# Design review: an antibody Fv against a DUF971 protein

The target was a DUF971 domain-containing protein from Alphaproteobacteria, possibly a single domain of it. The site spanned several strands, their neighboring loops and a helical patch.

Target sequence: MSSTYQSFRIEWQGIRIEIRWAPNWTNSSKYPVAHLELISDGRVKLPVTETGYRSHFTSREAVEEHGGPVAFAIAWLDHEAQSETWQCHVDQGKQLSLF

Starting Fv: VH: QVQLQQSDAELVKPGASVKISCKASGYTFDDYLMHWVKQKPEQGLEWIGYIDAYNGKAKYNEKFKGKATLTADKSSSTAYMQLNSLTSEDSAVYFCKMEAVLYWGQGTTLTVSS VL: DIVMTQSQKFMSTSLGNRVSVTCKASQNVLTFLAWFQQKPGQSPKTLIYSASNRHSGVPDRFTGSGSGTDFTLTINNVQSEDLAEYFCQQDRSDALTFGGGTKLEIK

Structure prediction before any mutation:
């Protein structure tokens, strides 16, 4: 399977993340499927992934309506960062740095 | 064309271990996650975990920690799930799936019989 | 954990009718919701991804709707080949969870 990806790099809560975006992952005009990937630098944990790689299959239109793949990814990360699990993870990091 | 070909059905005795394989073709194996799912007729579908073939890291459903071990072999484009200390509760159909939504393997039926 | 609930385990209908299968999430899953169809002895087949997008080869009579916590799979003009079990699944989390399934039968 061969797909064309655009690549974007961001920093989110101090973590470097590559966002990869294939607006037509299937390479099909009849059955288009879009693919969004979030890959943390060093594969460190994110709110959306335990192992540092996260994939999302969606429509090109849905992501574009949200302002594009970067805006979509940031909104997704921000939403998941509200979880108690993620907040506990962040708090543990702050506790360690005080020592 | 994406295909996920799983190993054949297994009939095993309680206490044994089994290793189920899922051979992938039609895509770059280590660019995508491989999920594993258990299905029993009365209990529906249960997510077991996933393996990231890029780095060998896995995430497990807490229910399956200690029961299942997920691995991947990049050179053969094959994901594996080992199930240990089998009991009748492990009798089920097991599926691999490429990522969360698109492609499923054909399933491997495991029967644990005393 | 995000619990997915399909409150109807069985549904019965007639050919040509419209039927709606519901799915409720215990937390906001945005549009990260898929629907699968499973016929006896087969693996699940993807019908809908991202709440409302039909996967390749899925007939137009299948539509997905909803966002957040309340989702619906609607089957218009039910055909005999639509007799199957239907599952919802969320992937807002990388730990997937599934609805309990809804079996569709034709009288």
């Amino acid at each position: 399977m061969s797909s064309t990806y655009q690549s974007f790099r961001i920093e989110w809560q101090g973590i470097r993340i590559e966002i990869r975006w294939a607006p037509n992952w299937t390479n099909s005009s009849k059955y288009p499927v879009a693919h969004l990937e979030l890959i943390s630098d060093g594969r460190v944990k994110l709110p959306v992934t335990e192992t540092g790689y996260r994939s999302h299959f969606t429509s090109r239109e849905a992501v574009e309506e949200h302002g594009g793949p970067v805006a979509f990814a940031i909104a997704w990360l921000d939403h998941e960062a509200q979880s108690e699990t993620w907040q506990c993870h962040v708090d543990q990091g702050k506790q360690l740095s005080l020592f | 064309q994406v295909q996920l070909q799983q190993s054949d059905a297994e009939l095993v005795k309680p206490g044994a271990s089994v290793k189920i394989s899922c051979k992938a073709s039609g895509y770059t194996f280590d660019d995508y996650l491989m999920h594993w799912v258990k299905q029993k007729p009365e209990q529906g579908l249960e997510w077991i975990g996933y393996i990231d073939a890029y780095n060998g890291k896995a995430k497990y459903n807490e229910k399956f920690k200690g029961k299942a071990t997920l691995t991947a072999d990049k050179s053969s484009s094959t994901a594996y799930m080992q199930l240990n200390s089998l009991t009748s509760e492990d009798s089920a159909v097991y599926f691999c799936k490429m990522e969360a939504v698109l492609y499923w393997g054909q399933g491997t039926t495991l029967t644990v019989s005393s | 954990d995000i619990v997915m609930t399909q409150s109807q385990k069985f549904m019965s209908t007639s050919l040509g009718n419209r039927v709606s299968v519901t799915c409720k999430a215990s937390q906001n899953v945005l549009t990260f919701l898929a629907w699968f169809q499973q016929k006896p002895g087969q693996s699940p087949k993807t019908l809908i991804y991202s709440a409302s997008n039909r996967h390749s080869g899925v007939p137009d009579r299948f539509t997905g709707s909803g966002s957040g916590t309340d989702f619906t799979l609607t089957i218009n003009n039910v055909q005999s080949e639509d007799l199957a079990e239907y599952f919802c699944q969320q992937d807002r989390s990388d730990a997937l969870t599934f609805g309990g399934g809804t079996k569709l039968e034709i009288k």

All structures and binding outcomes here were predictions, with no measurements behind them. Binder residues carry HC or LC for the heavy or light chain, and unprefixed residues are the target's. Numbering is sequential along each chain.

## HC Lys59 to Gln, LC Phe32 to Glu, LC Asp94 to Leu

HC Lys59 touched Glu50, LC Phe32 lay against His56, Phe72 and Trp76, and LC Asp94 met Thr49, Arg54 and the Glu50 backbone. Predicted recognition was far poorer than in the starting design. No reliable pose emerged, so contacts could not explain the loss.

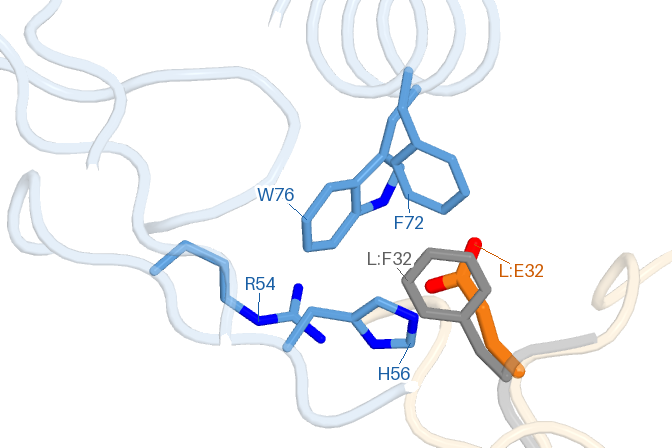
LC Phe32 to Glu is laid onto the earlier pose near His56, Phe72 and Trp76, with the old side chain gray, the new orange and the target blue. These views use one predicted model apiece and draw its polar contacts as dashes; the text goes by what most predictions agree on, which may be fewer bonds.

## LC Asp94 to Glu

The aspartate touched Thr49 and Arg54 and hydrogen-bonded to the Glu50 backbone. This mutation was predicted to favor binding, and the design became the current lead. Glutamate kept those contacts and added a hydrogen bond to Thr49, probably through its longer reach. Among other shifts, HC Lys59 gained a salt bridge to Glu50.

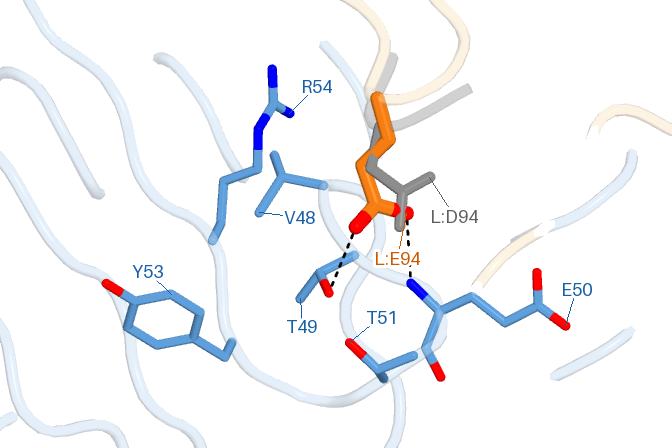
LC Asp94 to Glu is shown with Thr49, Glu50 and Arg54.

## HC Lys57 to Tyr

This CDR-H2 lysine only grazed Arg43 and Thr51. Our model estimated that the mutation diminished binding. Tyrosine settled against Thr51, and the contacts did not explain the decline.

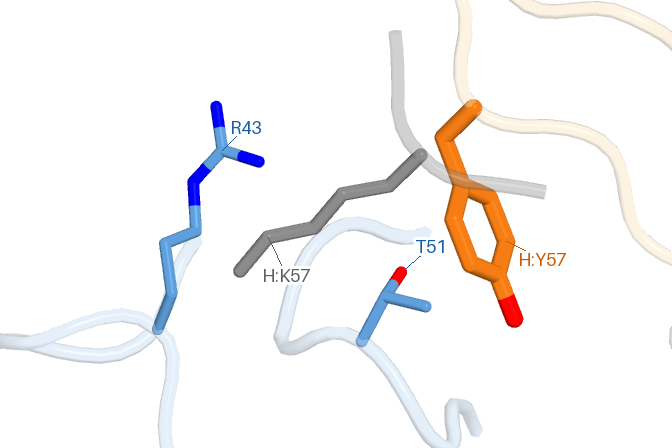
HC Lys57 to Tyr is shown with Arg43 and Thr51.

## HC Tyr50 to Asn, LC Phe32 to Glu

HC Tyr50 hydrogen-bonded to Thr51, and LC Phe32 sat among His56, Phe72 and Trp76. The computed effect was strongly unfavorable, and the variant could not be placed reliably. A carboxylate probably suited that aromatic patch poorly, though neither mutation was isolated.

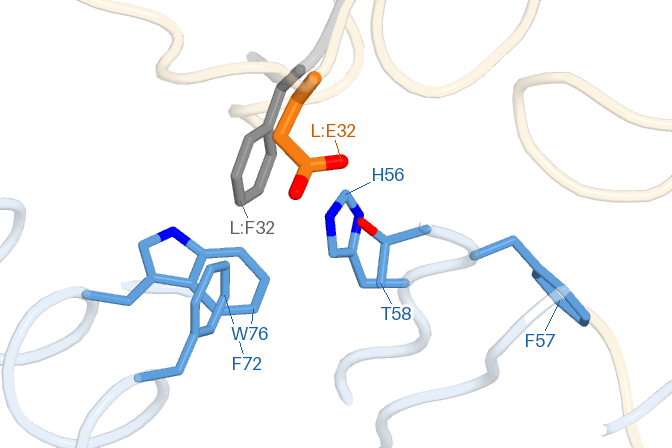
LC Phe32 to Glu is laid onto the earlier pose beside His56, Phe72 and Trp76.

## HC Glu99 to Asp, HC Leu102 to Phe

In CDR-H3, HC Glu99 hydrogen-bonded to Ser55 and touched Phe57, while HC Leu102 met Trp25 and Phe57. With both mutations, modelled binding appeared enhanced, and this design became the current lead. Those contacts survived, and the phenylalanine also reached Val33. Its ring may have filled the hydrophobic patch better, but the shorter acid could also have contributed.

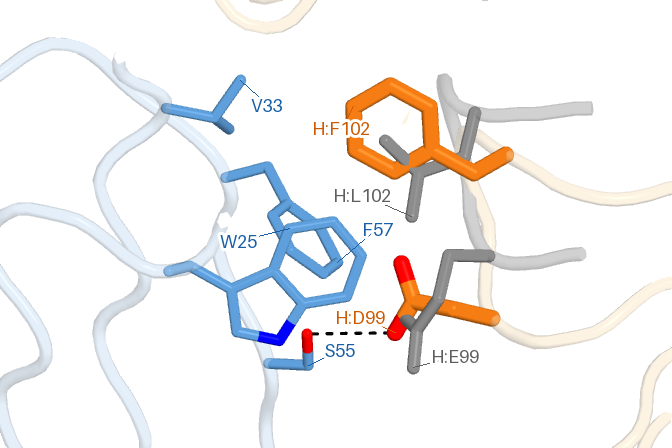
HC Glu99 to Asp and HC Leu102 to Phe are shown with Trp25, Val33, Ser55 and Phe57.

## LC Ser50 to Leu

This CDR-L2 serine rested against Thr58. The prediction was a probable large impairment. Leucine still touched Thr58, but HC Phe102 lost Trp25 and LC Tyr49 lost Phe57, suggesting that the added bulk disturbed the aromatic packing.

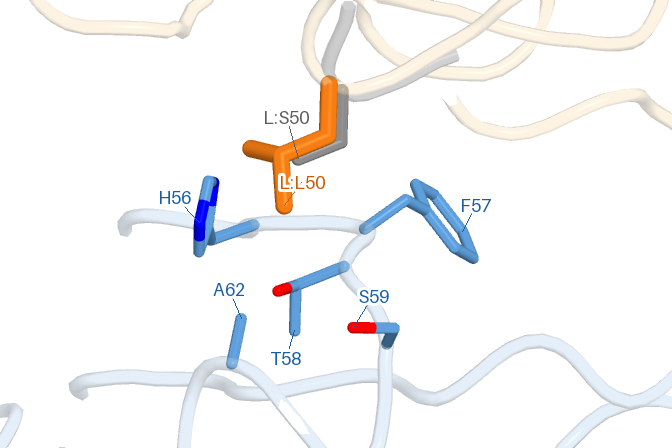
LC Ser50 to Leu is shown with Phe57, Thr58 and Ser59.

## HC Phe102 to Trp, LC Ser56 to Gly, LC Asp91 to Lys

HC Phe102 contacted Trp25, Val33 and Phe57, LC Ser56 touched Tyr31, and the LC Asp91 backbone hydrogen-bonded to Arg54. Predicted recognition was far poorer than in the current lead. Tryptophan and lysine kept their predecessors' contacts, while glycine nearly lost Tyr31. Positive charge near Arg54 or crowding by the larger ring may have hurt, but the effects were inseparable.

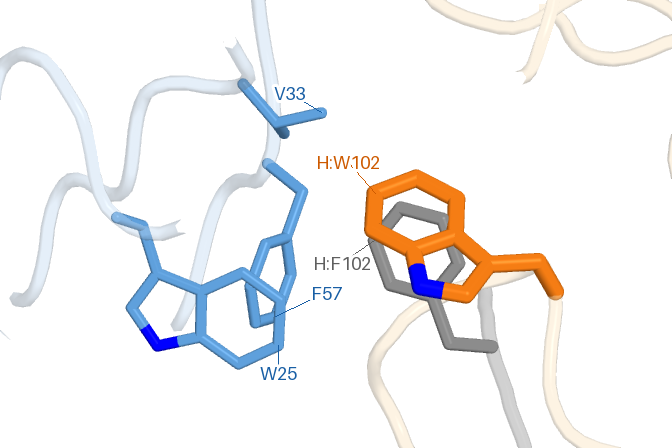
HC Phe102 to Trp is shown with Trp25, Val33 and Phe57.

## LC Tyr49 to Leu, LC Glu94 to His

The framework residue LC Tyr49 hydrogen-bonded to the Pro32 backbone and covered Val33, Phe57 and Thr58. LC Glu94 engaged Thr49, Glu50 and Arg54. The pair was predicted to disfavor binding strongly. Leucine retained only Phe57 and histidine only Arg54, so lost hydrogen bonds and packing at either site plausibly contributed.

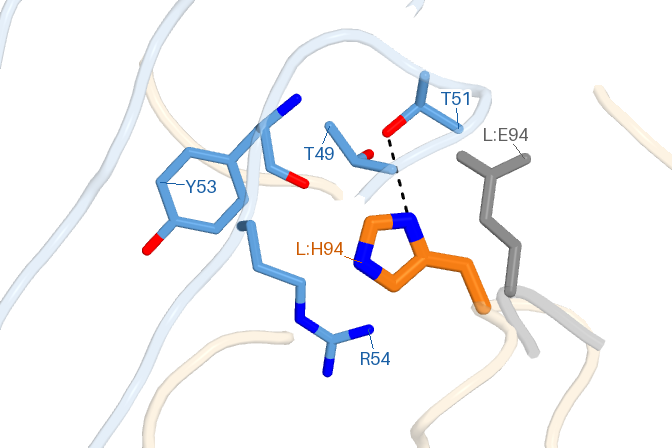
LC Glu94 to His is shown near Thr49 and Arg54, with the old binder laid onto the new pose.

## HC Asn55 to Ser, HC Ala58 to Thr, LC Leu30 to Phe

HC Asn55 brushed Arg43 and Thr51, HC Ala58 brushed Thr51, and LC Leu30 had no consistent partner. Our model estimated that the mutations boosted binding, and all three entered the current lead. The phenylalanine met His79, while both new HC residues stayed peripheral. HC Lys57 also gained a hydrogen bond to the Arg43 backbone, and HC Val101 reached Phe57. Either the new ring contact or these indirect shifts could have accounted for the gain.

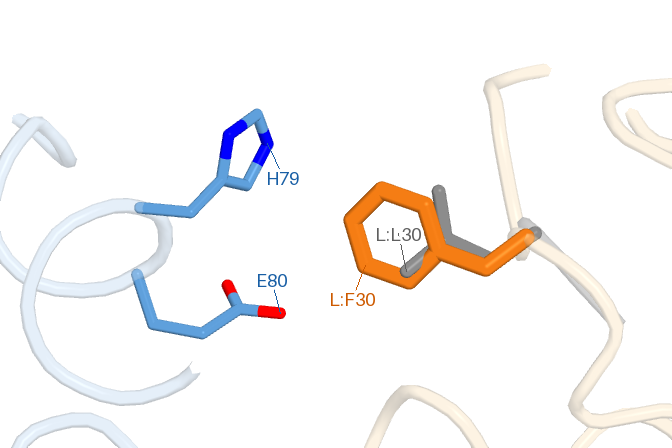
LC Leu30 to Phe is shown with His79 and Glu80.

## HC Asp99 to Arg, LC Asp91 to Gly

HC Asp99 hydrogen-bonded to Ser55 and touched Phe57, and LC Asp91 held Arg54 through its backbone. The computed effect was strongly unfavorable. Glycine kept the backbone bond, but the new arginine lay against Arg54 instead of Ser55, and HC Tyr32 lost Trp25 and His35. Charge repulsion, compounded by removing two acids, was a likely cause.

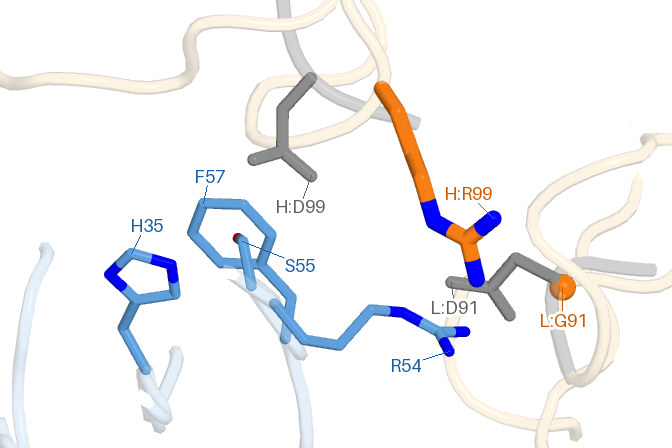
HC Asp99 to Arg and LC Asp91 to Gly are shown with Arg54, Ser55 and Phe57.

## HC Tyr32 to Ser

This CDR-H1 tyrosine hydrogen-bonded to Trp25 and lay against both Trp25 and His35. With serine present, modelled binding appeared diminished. Serine merely grazed Tyr53, and HC Phe102 also lost Trp25. A hydroxyl without the ring was probably too short to reach this patch.

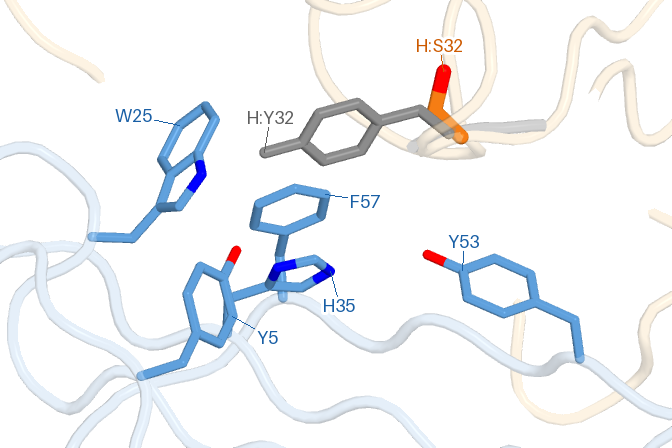
HC Tyr32 to Ser is shown with Trp25, His35 and Tyr53.

## LC Ser93 to Ala

This CDR-L3 serine made only glancing contact with Arg54. The prediction was a probable wash, and the current lead stayed. Alanine was equally peripheral, suggesting that the hydroxyl contributed little.

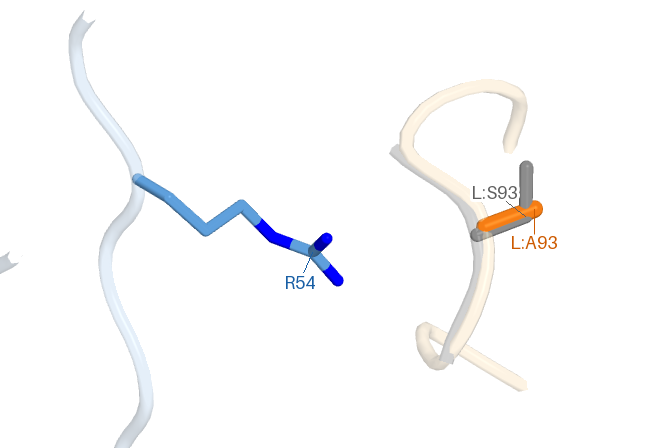
LC Ser93 to Ala is shown with Arg54.

## HC Tyr54 to Asp, LC Phe30 to Arg, LC Asp91 to Met

HC Tyr54 leaned on Arg43, LC Phe30 met His79, and the LC Asp91 backbone bonded to Arg54. Predicted recognition was poorer than in the current lead. The new aspartate formed a salt bridge with Arg43 and methionine kept the backbone bond, but arginine only skimmed Phe72, Trp76 and His79. The salt bridge apparently did not offset the combined loss of two rings and an acid near Arg54.

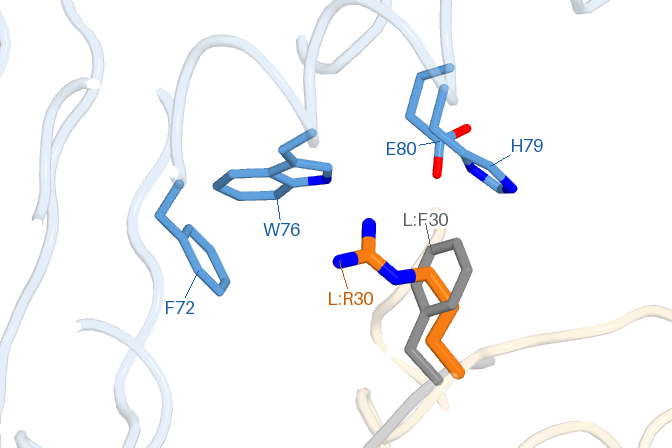
LC Phe30 to Arg is shown with Phe72, Trp76 and His79.

## LC Phe32 to Thr, LC Ser93 to Glu

LC Phe32 contacted His56 and Trp76, while LC Ser93 brushed Arg54. The mutations were predicted to disfavor binding. Threonine kept only faint contact with His56, and glutamate remained peripheral. Losing the ring seemed the likelier cause, although it was not tested alone.

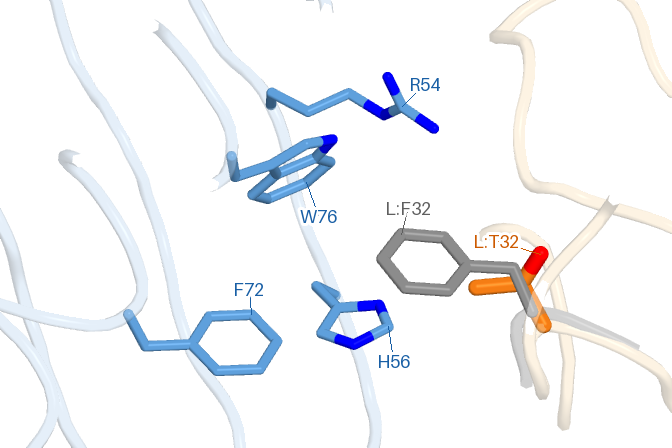
LC Phe32 to Thr is shown with His56, Phe72 and Trp76.

## HC Tyr32 to Asp, HC Tyr50 to Thr

HC Tyr32 engaged Trp25 and His35, and HC Tyr50 touched and hydrogen-bonded to Thr51. The computed effect was strongly unfavorable. Aspartate bonded to Ser55 instead, and threonine found no stable partner. Both replacements were probably too small to cover the tyrosines' surfaces.

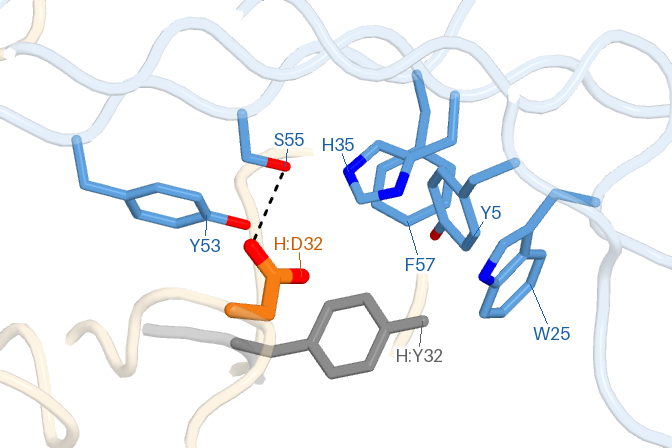
HC Tyr32 to Asp is shown with Trp25, His35 and Ser55.

## LC Ser56 to Asp

This CDR-L2 serine lay against Tyr31. With aspartate present, modelled binding appeared unaffected, and the mutation was not kept. The Tyr31 contact persisted, suggesting that either small polar side chain could serve.

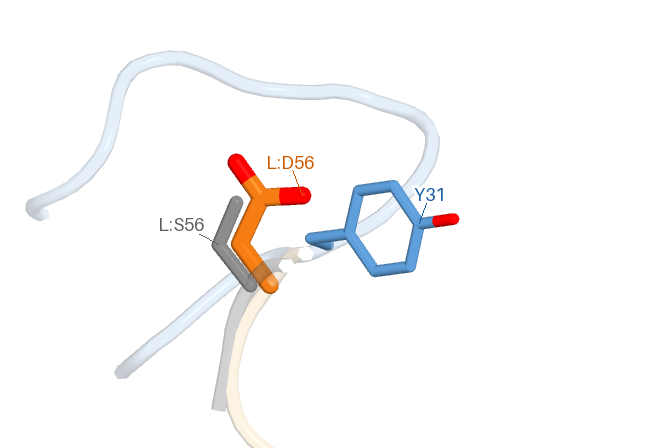
LC Ser56 to Asp is shown with Tyr31.

## The resulting Fv

The best design combined HC Asn55 to Ser, HC Ala58 to Thr, HC Glu99 to Asp, HC Leu102 to Phe, LC Leu30 to Phe and LC Asp94 to Glu. It was predicted to bind far better than the start, with a confidently modelled interface.

Final Fv: VH: QVQLQQSDAELVKPGASVKISCKASGYTFDDYLMHWVKQKPEQGLEWIGYIDAYSGKTKYNEKFKGKATLTADKSSSTAYMQLNSLTSEDSAVYFCKMDAVFYWGQGTTLTVSS VL: DIVMTQSQKFMSTSLGNRVSVTCKASQNVFTFLAWFQQKPGQSPKTLIYSASNRHSGVPDRFTGSGSGTDFTLTINNVQSEDLAEYFCQQDRSEALTFGGGTKLEIK

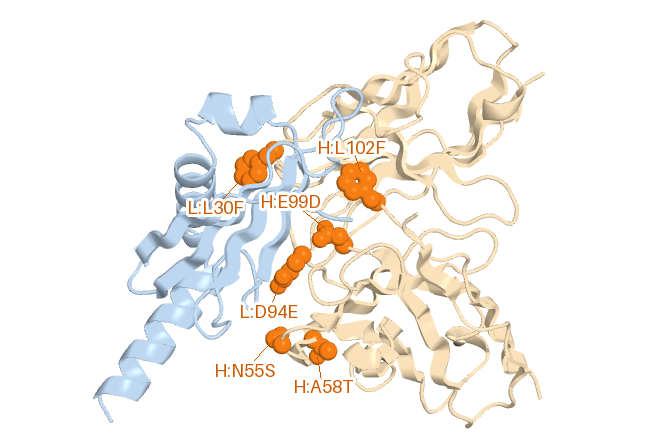
The final complex is shown with the target pale blue, the binder pale orange and the mutated side chains as orange spheres.

## What the predictions favored

The predictions favored aromatic side chains against the target's exposed rings: HC Tyr32 at Trp25 and His35, HC Phe102 and LC Tyr49 around Val33 and Phe57, LC Phe32 at His56 and Trp76, and LC Phe30 at His79. Of these, only HC Tyr32 was tested alone. The favored designs also kept HC Tyr50 at Thr51 and HC Tyr54 at Arg43.

Along the stretch from Thr49 to Ser55, the predictions favored acids able to hydrogen-bond: glutamate at LC position 94 and, as part of a paired change, aspartate at HC position 99. LC Ser56 and LC Ser93 each tolerated a small replacement.

The changes to avoid, on these predictions, were stripping interface rings, placing leucine at LC position 50 or tyrosine at HC position 57, and probably bringing positive charge near the target's Arg54.